# Nanobody design against a halobacterial output domain-containing protein from Haloarcula

Target sequence: MNRKSTRTRSGERSVSATVVSAVADYKGVNEFALDRALYNVIDPDALDNLFKQSRGVVRFDYLDCIVAVNQDGVVTVSSEGDCG

Starting nanobody, numbered sequentially like the target: QVQLVESGGGLVQAGGSLRLSCAASGRTDSIKAMGWFRQAPGKEREIVGAISLKYRVEYYADSVRGRVTISRDYAQNTVYLQMNSLKPEDTAVYYCAAQISRGGPRLGEISRYKYWGQGTQVTVSS

Modelled complex:
């Protein structure tokens, strides 16, 4: 599966909330149907403050998806198998 | 109470590759994340990339994105930095560092890294 989806943080929504929404949308479910909370993978506060002093990209696996987040709050979700 | 030893530095031609190693010893069970930093002459020390040890979260600075990969040897508490497509601008002393902070790792925050190695010189000739 070559699918990739991108979502950008907007408004007052945090980076971590954007990640959860992006993964839920990619899987075609609402957020409450996700099997595992984000905090079991990465500290949401750390993710929300990730680029305070640096610019770059963070990459991690969440719910069998590959998630990448950059300093502009752009969240990319792509397939690692059972993600979608 | 954590000691970090870098190795693998040296002289390499532009376009080449180099793999750095960082071996941790001492109270390694307290380490939450390990990172690579570099400092070129006259410049501030900057992060290159980092990895959380529990969750495999990887961070890469924009200046090296797409050219470096961080990996870990679980058996030996060793973290590697594979650097490809090296440029003269990558010339610097490269440092390994470790976080032992309680909260989730803040991979890009240099102030969170408590333990540091002595550094290894990487020189990229044109």
């Amino acid at each position: 599966m070559n699918r990739k989806s991108t979502r950008t943080r907007s408004g007052e929504r945090s980076v971590s909330a954007t990640v959860v929404s992006a993964v839920a949308d990619y899987k075609g479910v609402n957020e409450f149907a996700l099997d595992r909370a984000l905090y079991n993978v990465i500290d949401p506060d750390a993710l929300d403050n990730l680029f305070k002093q640096s610019r770059g990209v963070v990459r991690f696996d969440y719910l069998d998806c590959i998630v990448a987040v950059n300093q502009d709050g752009v969240v990319t979700v792509s397939s690692e198998g059972d993600c979608g | 109470q954590v000691q970090l030893v870098e190795s693998g530095g040296g002289l390499v031609q532009a376009g080449g590759s180099l793999r750095l190693s960082c071996a941790a010893s001492g109270r390694t069970d307290s380490i939450k994340a390990m990172g690579w930093f570099r400092q070129a002459p006259g410049k501030e020390r900057e992060i290159v990339g980092a990895i959380s040890l529990k969750y495999r979260v990887e961070y890469y600075a924009d200046s090296v994105r797409g050219r470096v990969t961080i990996s870990r040897d679980y058996a030996q508490n060793t973290v590697y930095l594979q650097m490809n497509s090296l440029k003269p601008e990558d010339t610097a002393v490269y440092y390994c560092a470790a976080q032992i902070s309680r909260g989730g790792p803040r991979l890009g925050e240099i102030s969170r890294y408590k333990y540091w190695g002595q550094g290894t010189q990487v020189t990229v000739s044109s």

All structures and binding effects described here are computed estimates, which only experiments could confirm.

## Step 1: Y59V

Binder Tyr59, in CDR2, lay against target Phe51, Gly56 and Val58 and hydrogen-bonded to Ser54 and the Arg55 backbone. Changing it to valine reduced predicted binding, and the starting design remained the running best. The variant could not be placed reliably on the target, probably because valine has neither the ring's reach nor its hydroxyl.

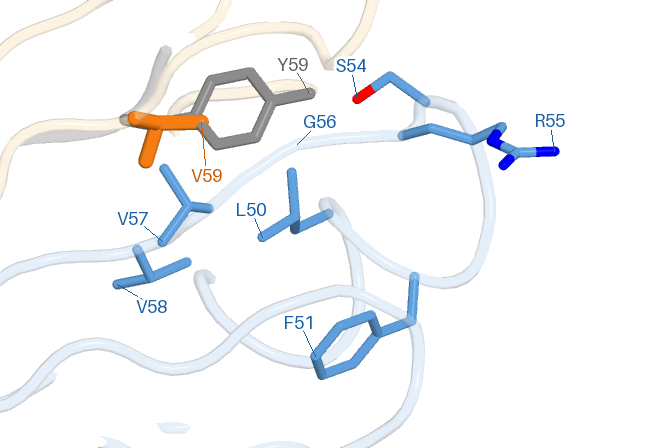
Y59V near target Phe51, Ser54, Arg55 and Gly56, with the old side chain gray, the new one orange and target residues blue. Here and below, any dashes link polar atoms that lie close in one sampled model; the description keeps to bonds found in a majority of the models.

## Step 2: G104L

In CDR3, binder Gly104 offered only a backbone hydrogen bond to target Asp43. Leucine here was favored by the calculation and was carried forward. It packed against the target's Ile42 and Asp43, while binder Arg56 gained a salt bridge to target Asp61. The side chain likely covered nonpolar surface that glycine had left bare.

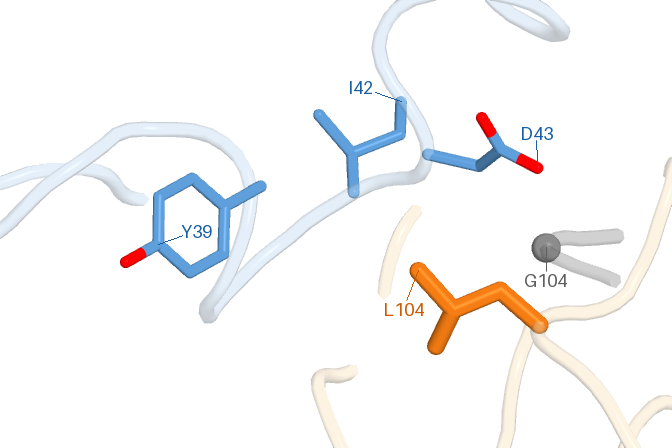
G104L beside target Tyr39, Ile42 and Asp43.

## Step 3: V57I

Binder Val57, in CDR2, rested on target Ile42 and Phe60. With isoleucine in its place, the design ranked lower and was set aside. No dependable binding geometry emerged, and the contacts did not explain why one added carbon mattered in this design.

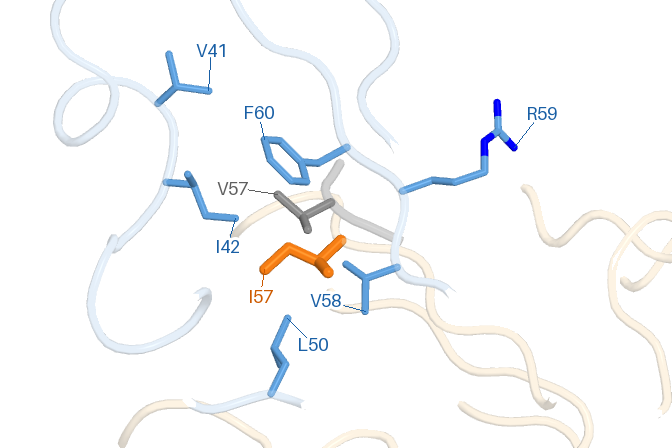
V57I near target Ile42, Val58 and Phe60.

## Step 4: G108V

Binder Gly108, in CDR3, only grazed Leu50 of a target helix. A change to valine improved predicted binding, giving a new running best. Val108 packed on that leucine, and the added hydrophobic contact plausibly accounted for the gain. Elsewhere, binder Arg65 formed a hydrogen bond to target Gln71, and binder Tyr59 lost its packing on target Val58.

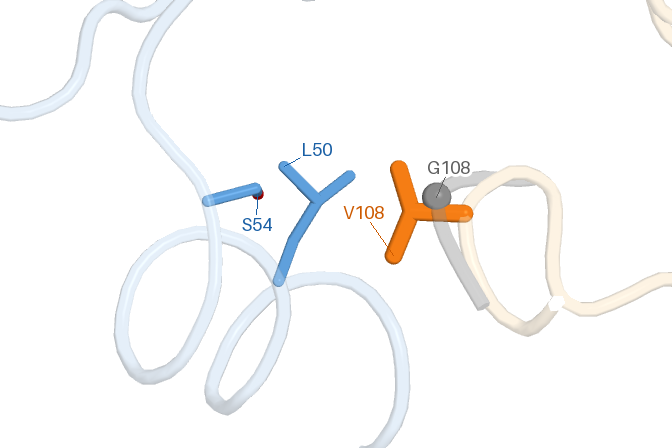
G108V with target Leu50 and Ser54.

## Step 5: Y55R, Y59G and L104P

Three contacting residues changed together. Binder Tyr55, in CDR2, had touched target Asn40 and Val41 and hydrogen-bonded to the Asn40 backbone. Tyr59 had packed on target Leu50 and Gly56 and bonded to the Arg55 backbone, while Leu104 had covered target Ile42 and Asp43.

The combination was strongly disfavored by the calculation and was dropped. The model found no convincing complex. Losing two aromatic rings and a leucine probably removed too much packing, though no single change could be blamed.

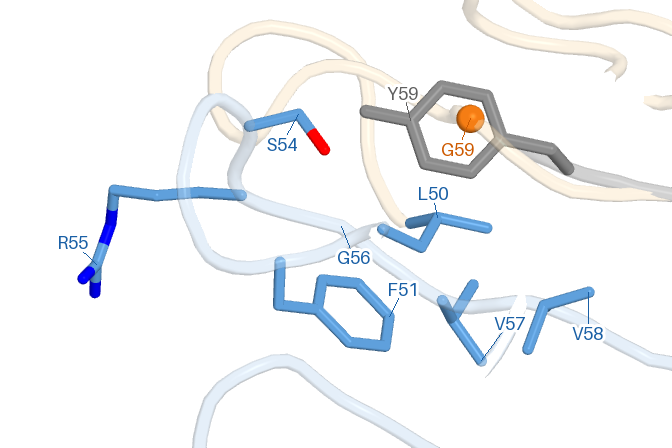
Y59G laid onto the earlier design's pose, near target Leu50, Arg55 and Gly56.

## Step 6: S101D

Binder Ser101, in CDR3, had no lasting contact with the target. Aspartate left predicted binding essentially unchanged, so serine stayed. The new residue also found no partner, which probably explained the indifference to its charge. The hydrogen bond from binder Arg65 to target Gln71 disappeared without evident cost.

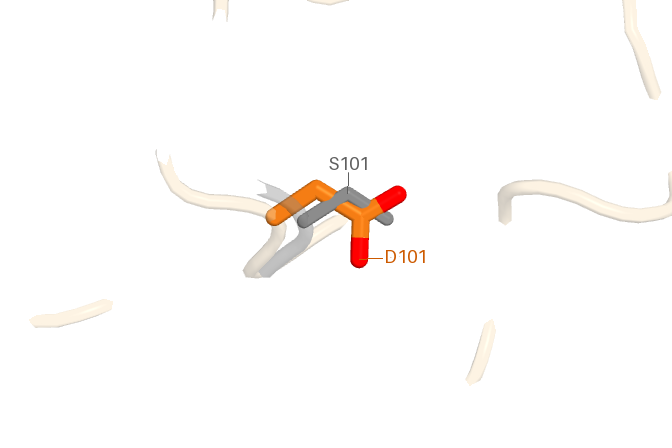
S101D, with no target residue close enough to be drawn.

## Step 7: Y55R, E58Y and Y59E

These changes all fell in CDR2. Binder Tyr55 had contacted target Asn40 and Val41, and Tyr59 had contacted target Leu50, Arg55 and Gly56. Binder Glu58 had held Arg59, on a target strand, through a backbone hydrogen bond and a salt bridge.

The variant ranked far lower and was discarded. Its placement was too uncertain to assign contacts. A carboxylate at binder position 59 would likely suit the nonpolar Leu50 surface poorly, but the other changes may have contributed.

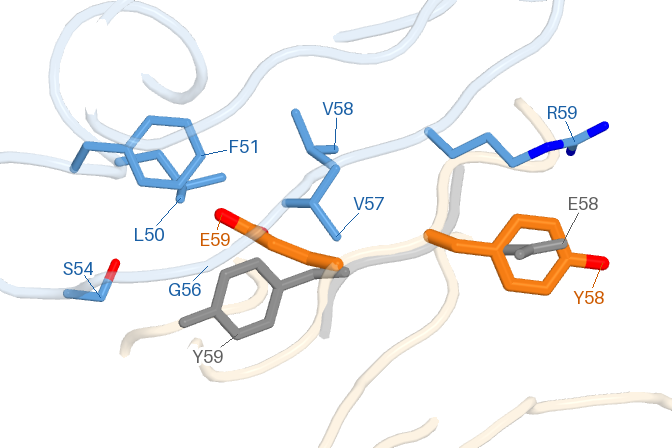
Y59E and E58Y laid onto the earlier design's pose, near target Leu50, Gly56 and Arg59.

## Step 8: S52T, E58I and P105A

Neither binder Ser52 in CDR2 nor Pro105 in CDR3 touched the target consistently, whereas Glu58 made its backbone bond and salt bridge with target Arg59. Together, the three changes improved predicted binding, and all entered the running best.

Ile58 kept the backbone bond without the salt bridge, and Thr52 and Ala105 made no steady contacts. Binder Tyr55 lost its packing on target Asn40, while binder Leu104 and Arg106 lost their packing and salt bridge, respectively, with target Asp43. These losses did not explain the gain. Isoleucine's preference for strand geometry or greater loop freedom without proline might have helped, but neither was isolated.

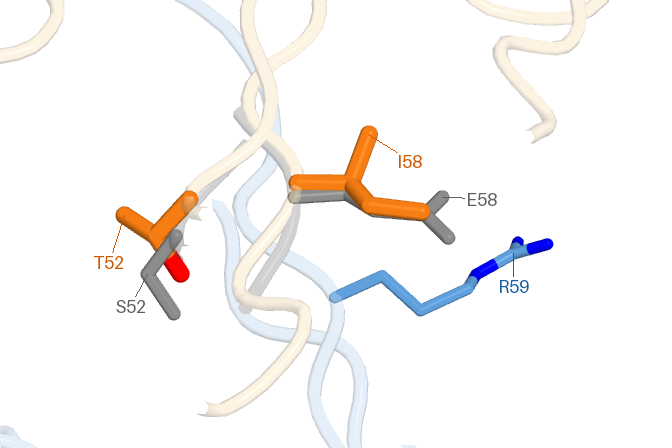
E58I and S52T with target Arg59.

## Step 9: V57H, I58L and R106S

Binder Val57 sat on target Ile42 and Phe60, Ile58 paired its backbone with target Arg59, and Arg106 in CDR3 had no stable partner. Predicted binding fell sharply with the three replacements, and none was kept.

The nanobody shifted, with His57 now against target Phe32 and neither Leu58 nor Ser106 engaged. Binder Arg65 also left target Val57. A polar ring may have fitted the Ile42–Phe60 patch badly and disturbed the adjacent backbone pairing, although histidine was not tested alone.

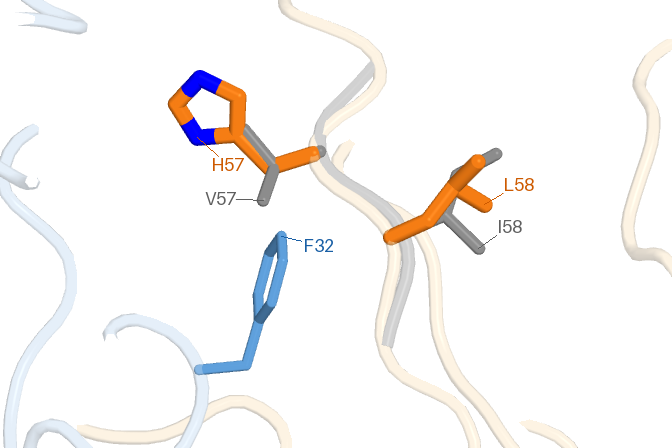
V57H and I58L near target Phe32, with the old binder laid onto the new pose.

## Step 10: Y55F, R56N and I58Y

In CDR2, binder Tyr55 now only brushed target Asn40 and Val41, Arg56 formed a salt bridge with target Asp61, and Ile58 retained its backbone bond to target Arg59. The variant ranked about level with the running best, which was retained.

Phe55 packed on target Asn40 and Val41, and Tyr58 added packing on target Arg59 while preserving the backbone bond. However, Asn56 only skimmed target Arg59 and Phe60, and binder Arg65 lost contact with target Val57. The gains and losses may have cancelled.

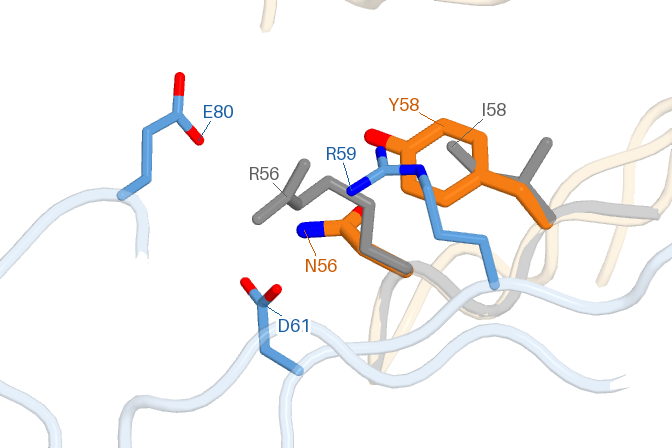
I58Y and R56N near target Arg59, Asp61 and Glu80.

## Step 11: Y59V

Binder Tyr59 now packed on target Leu50 and Ser54 and still hydrogen-bonded to the Arg55 backbone. In this background, valine was heavily disfavored by the calculation, and tyrosine stayed. As in step 1, no reliable complex formed, suggesting that the accumulated changes had not relieved the dependence on this tyrosine.

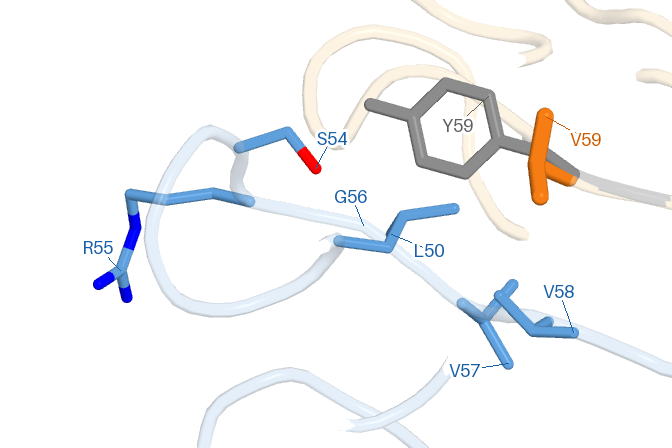
Y59V laid onto the earlier design's pose, near target Leu50, Ser54 and Arg55.

## Step 12: Y55N and V57I

Binder Tyr55 had only marginal contact with target Asn40 and Val41, while Val57 packed on target Ile42 and Phe60. The double change ranked higher and became the running best.

Asn55 lightly touched target Val41, Ile57 kept valine's two partners, and binder Tyr60 lost its packing on target Val57. Isoleucine may have filled the hydrophobic patch more fully. Yet V57I alone had reduced predicted binding in step 3, so its acceptance apparently depended on Asn55 or the intervening changes.

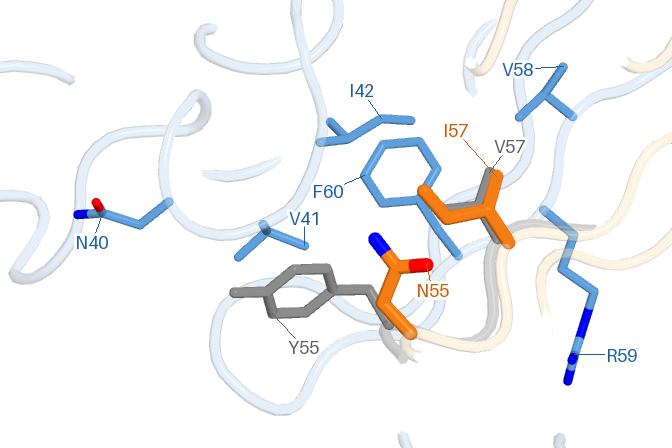
V57I and Y55N near target Asn40, Val41, Ile42 and Phe60.

## Step 13: I57V, I58H and L104N

Binder Ile57 contacted target Ile42 and Phe60, and Ile58 bonded to the target Arg59 backbone. Leu104 by now lay against target Ile42, Ala46, Leu47 and Leu50. Replacing all three reduced predicted binding, so the running best stood.

Val57 and His58 preserved the earlier contacts, with histidine adding packing on target Arg59. Asn104 instead touched and hydrogen-bonded to target Asp43. Binder Arg106 reached target Ala46, but binder Ala105 lost contacts with target Asn49 and Gln53, as did binder Tyr59 with target Ser54. Giving up leucine's broad hydrophobic contact was the likeliest cost, though it was not isolated.

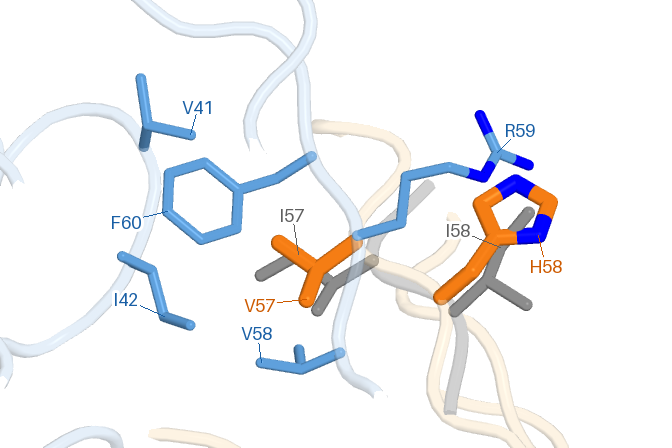
I57V and I58H near target Ile42, Arg59 and Phe60.

## Step 14: N55T, I57L and V108S

Binder Asn55 grazed target Val41, Ile57 rested on target Ile42 and Phe60, and Val108 packed on target Leu50, Gln53 and Ser54. The calculation strongly disfavored this set of changes, which was not carried forward.

Thr55 remained peripheral, Leu57 added target Val58 to its partners, and Ser108 traded packing for a hydrogen bond to target Ser54. Binder Tyr60 and Asp62 gained contacts with target Val57 and Arg55, respectively. However, binder Leu104 withdrew from target Ile42 and Ala46, and binder Tyr59 from target Ser54. Weaker CDR3 packing probably outweighed the additions.

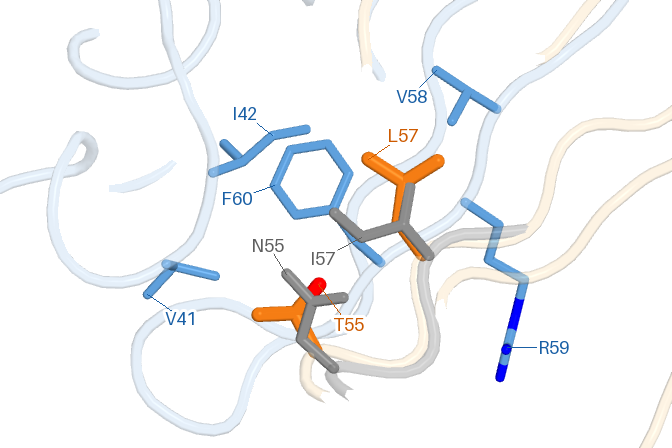
I57L and N55T near target Val41, Ile42, Val58 and Phe60.

## Step 15: R102G and R106H

Neither of these binder CDR3 arginines held a persistent target contact. Predicted binding was effectively unchanged by their replacement, and the running best kept both.

Gly102 made no steady contact, and His106 just reached target Asn49. Binder Leu107 gained packing on target Leu50 as Leu104 lost it, binder Ala105 exchanged packing on target Asn49 for a backbone hydrogen bond, and binder Asp62 formed a salt bridge with target Arg55. The loop seemed to redistribute its contacts without net benefit.

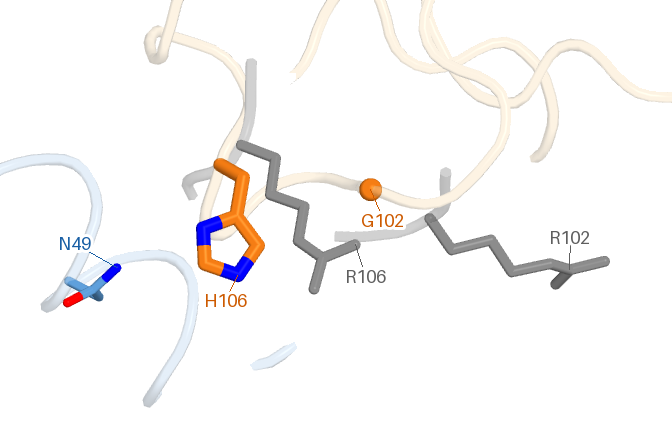
R106H and R102G with target Asn49.

## Step 16: I57D, Y59Q and V108K

Binder Ile57 covered target Ile42 and Phe60, Tyr59 contacted target Leu50, Ser54, Arg55 and Gly56, and Val108 met target Leu50, Gln53 and Ser54. The triple variant ranked much lower and was rejected. It had no credible modelled placement, plausibly because charged or polar groups replaced three packing side chains at once.

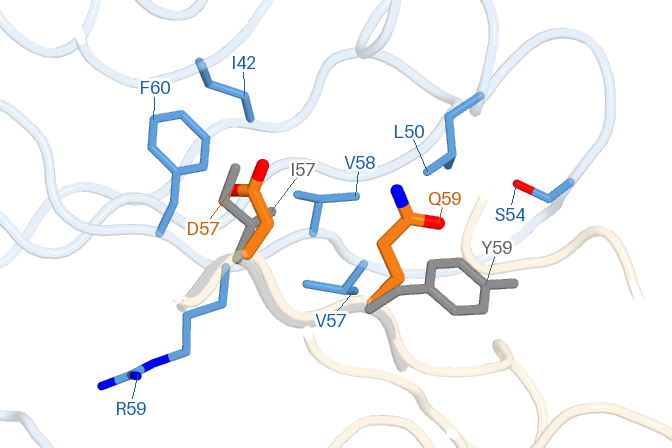
Y59Q and I57D laid onto the earlier design's pose, near target Ile42, Leu50, Ser54 and Phe60.

## The resulting design

The overall best was the design from step 12, carrying S52T, Y55N, V57I, E58I, G104L, P105A and G108V. It ranked far higher than the starting nanobody, and its interface was predicted with confidence.

Final sequence: QVQLVESGGGLVQAGGSLRLSCAASGRTDSIKAMGWFRQAPGKEREIVGAITLKNRIIYYADSVRGRVTISRDYAQNTVYLQMNSLKPEDTAVYYCAAQISRGLARLVEISRYKYWGQGTQVTVSS

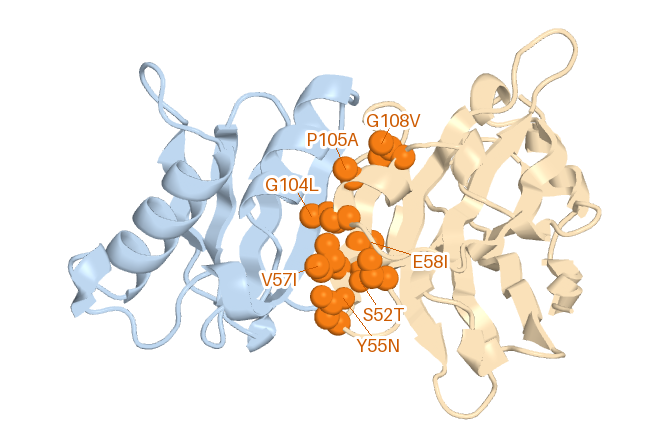
The final complex, with the target pale blue, the binder pale orange and side chains that differ from the start as orange spheres.

## What the predictions favor against this target

The predictions favored backbone pairing along a target strand, with hydrophobic packing beside it. Binder Ile58, Tyr60 and Asp62 made backbone hydrogen bonds to target Arg59, Val57 and Arg55, respectively. Position 58 could keep its bond with several side chains and did not require a salt bridge.

Binder position 59 favored tyrosine, whose ring covered target Leu50, Ser54 and Gly56 while it hydrogen-bonded to the Arg55 backbone. Position 57 favored valine or isoleucine against target Ile42 and Phe60, depending on the surrounding sequence. In CDR3, Leu104 and Val108 each improved predicted binding as single changes, ultimately covering the target surface from Ile42 through Leu50 to Ser54, supported by binder Ala105 and Glu109 at target Gln53.

Binder positions 101, 102 and 106 appeared tolerant, and position 55 did not need an aromatic ring. The calculations argued against replacing binder Tyr59, and against polar or charged residues at binder positions 57, 104 and 108, although the evidence for those three came from combined changes.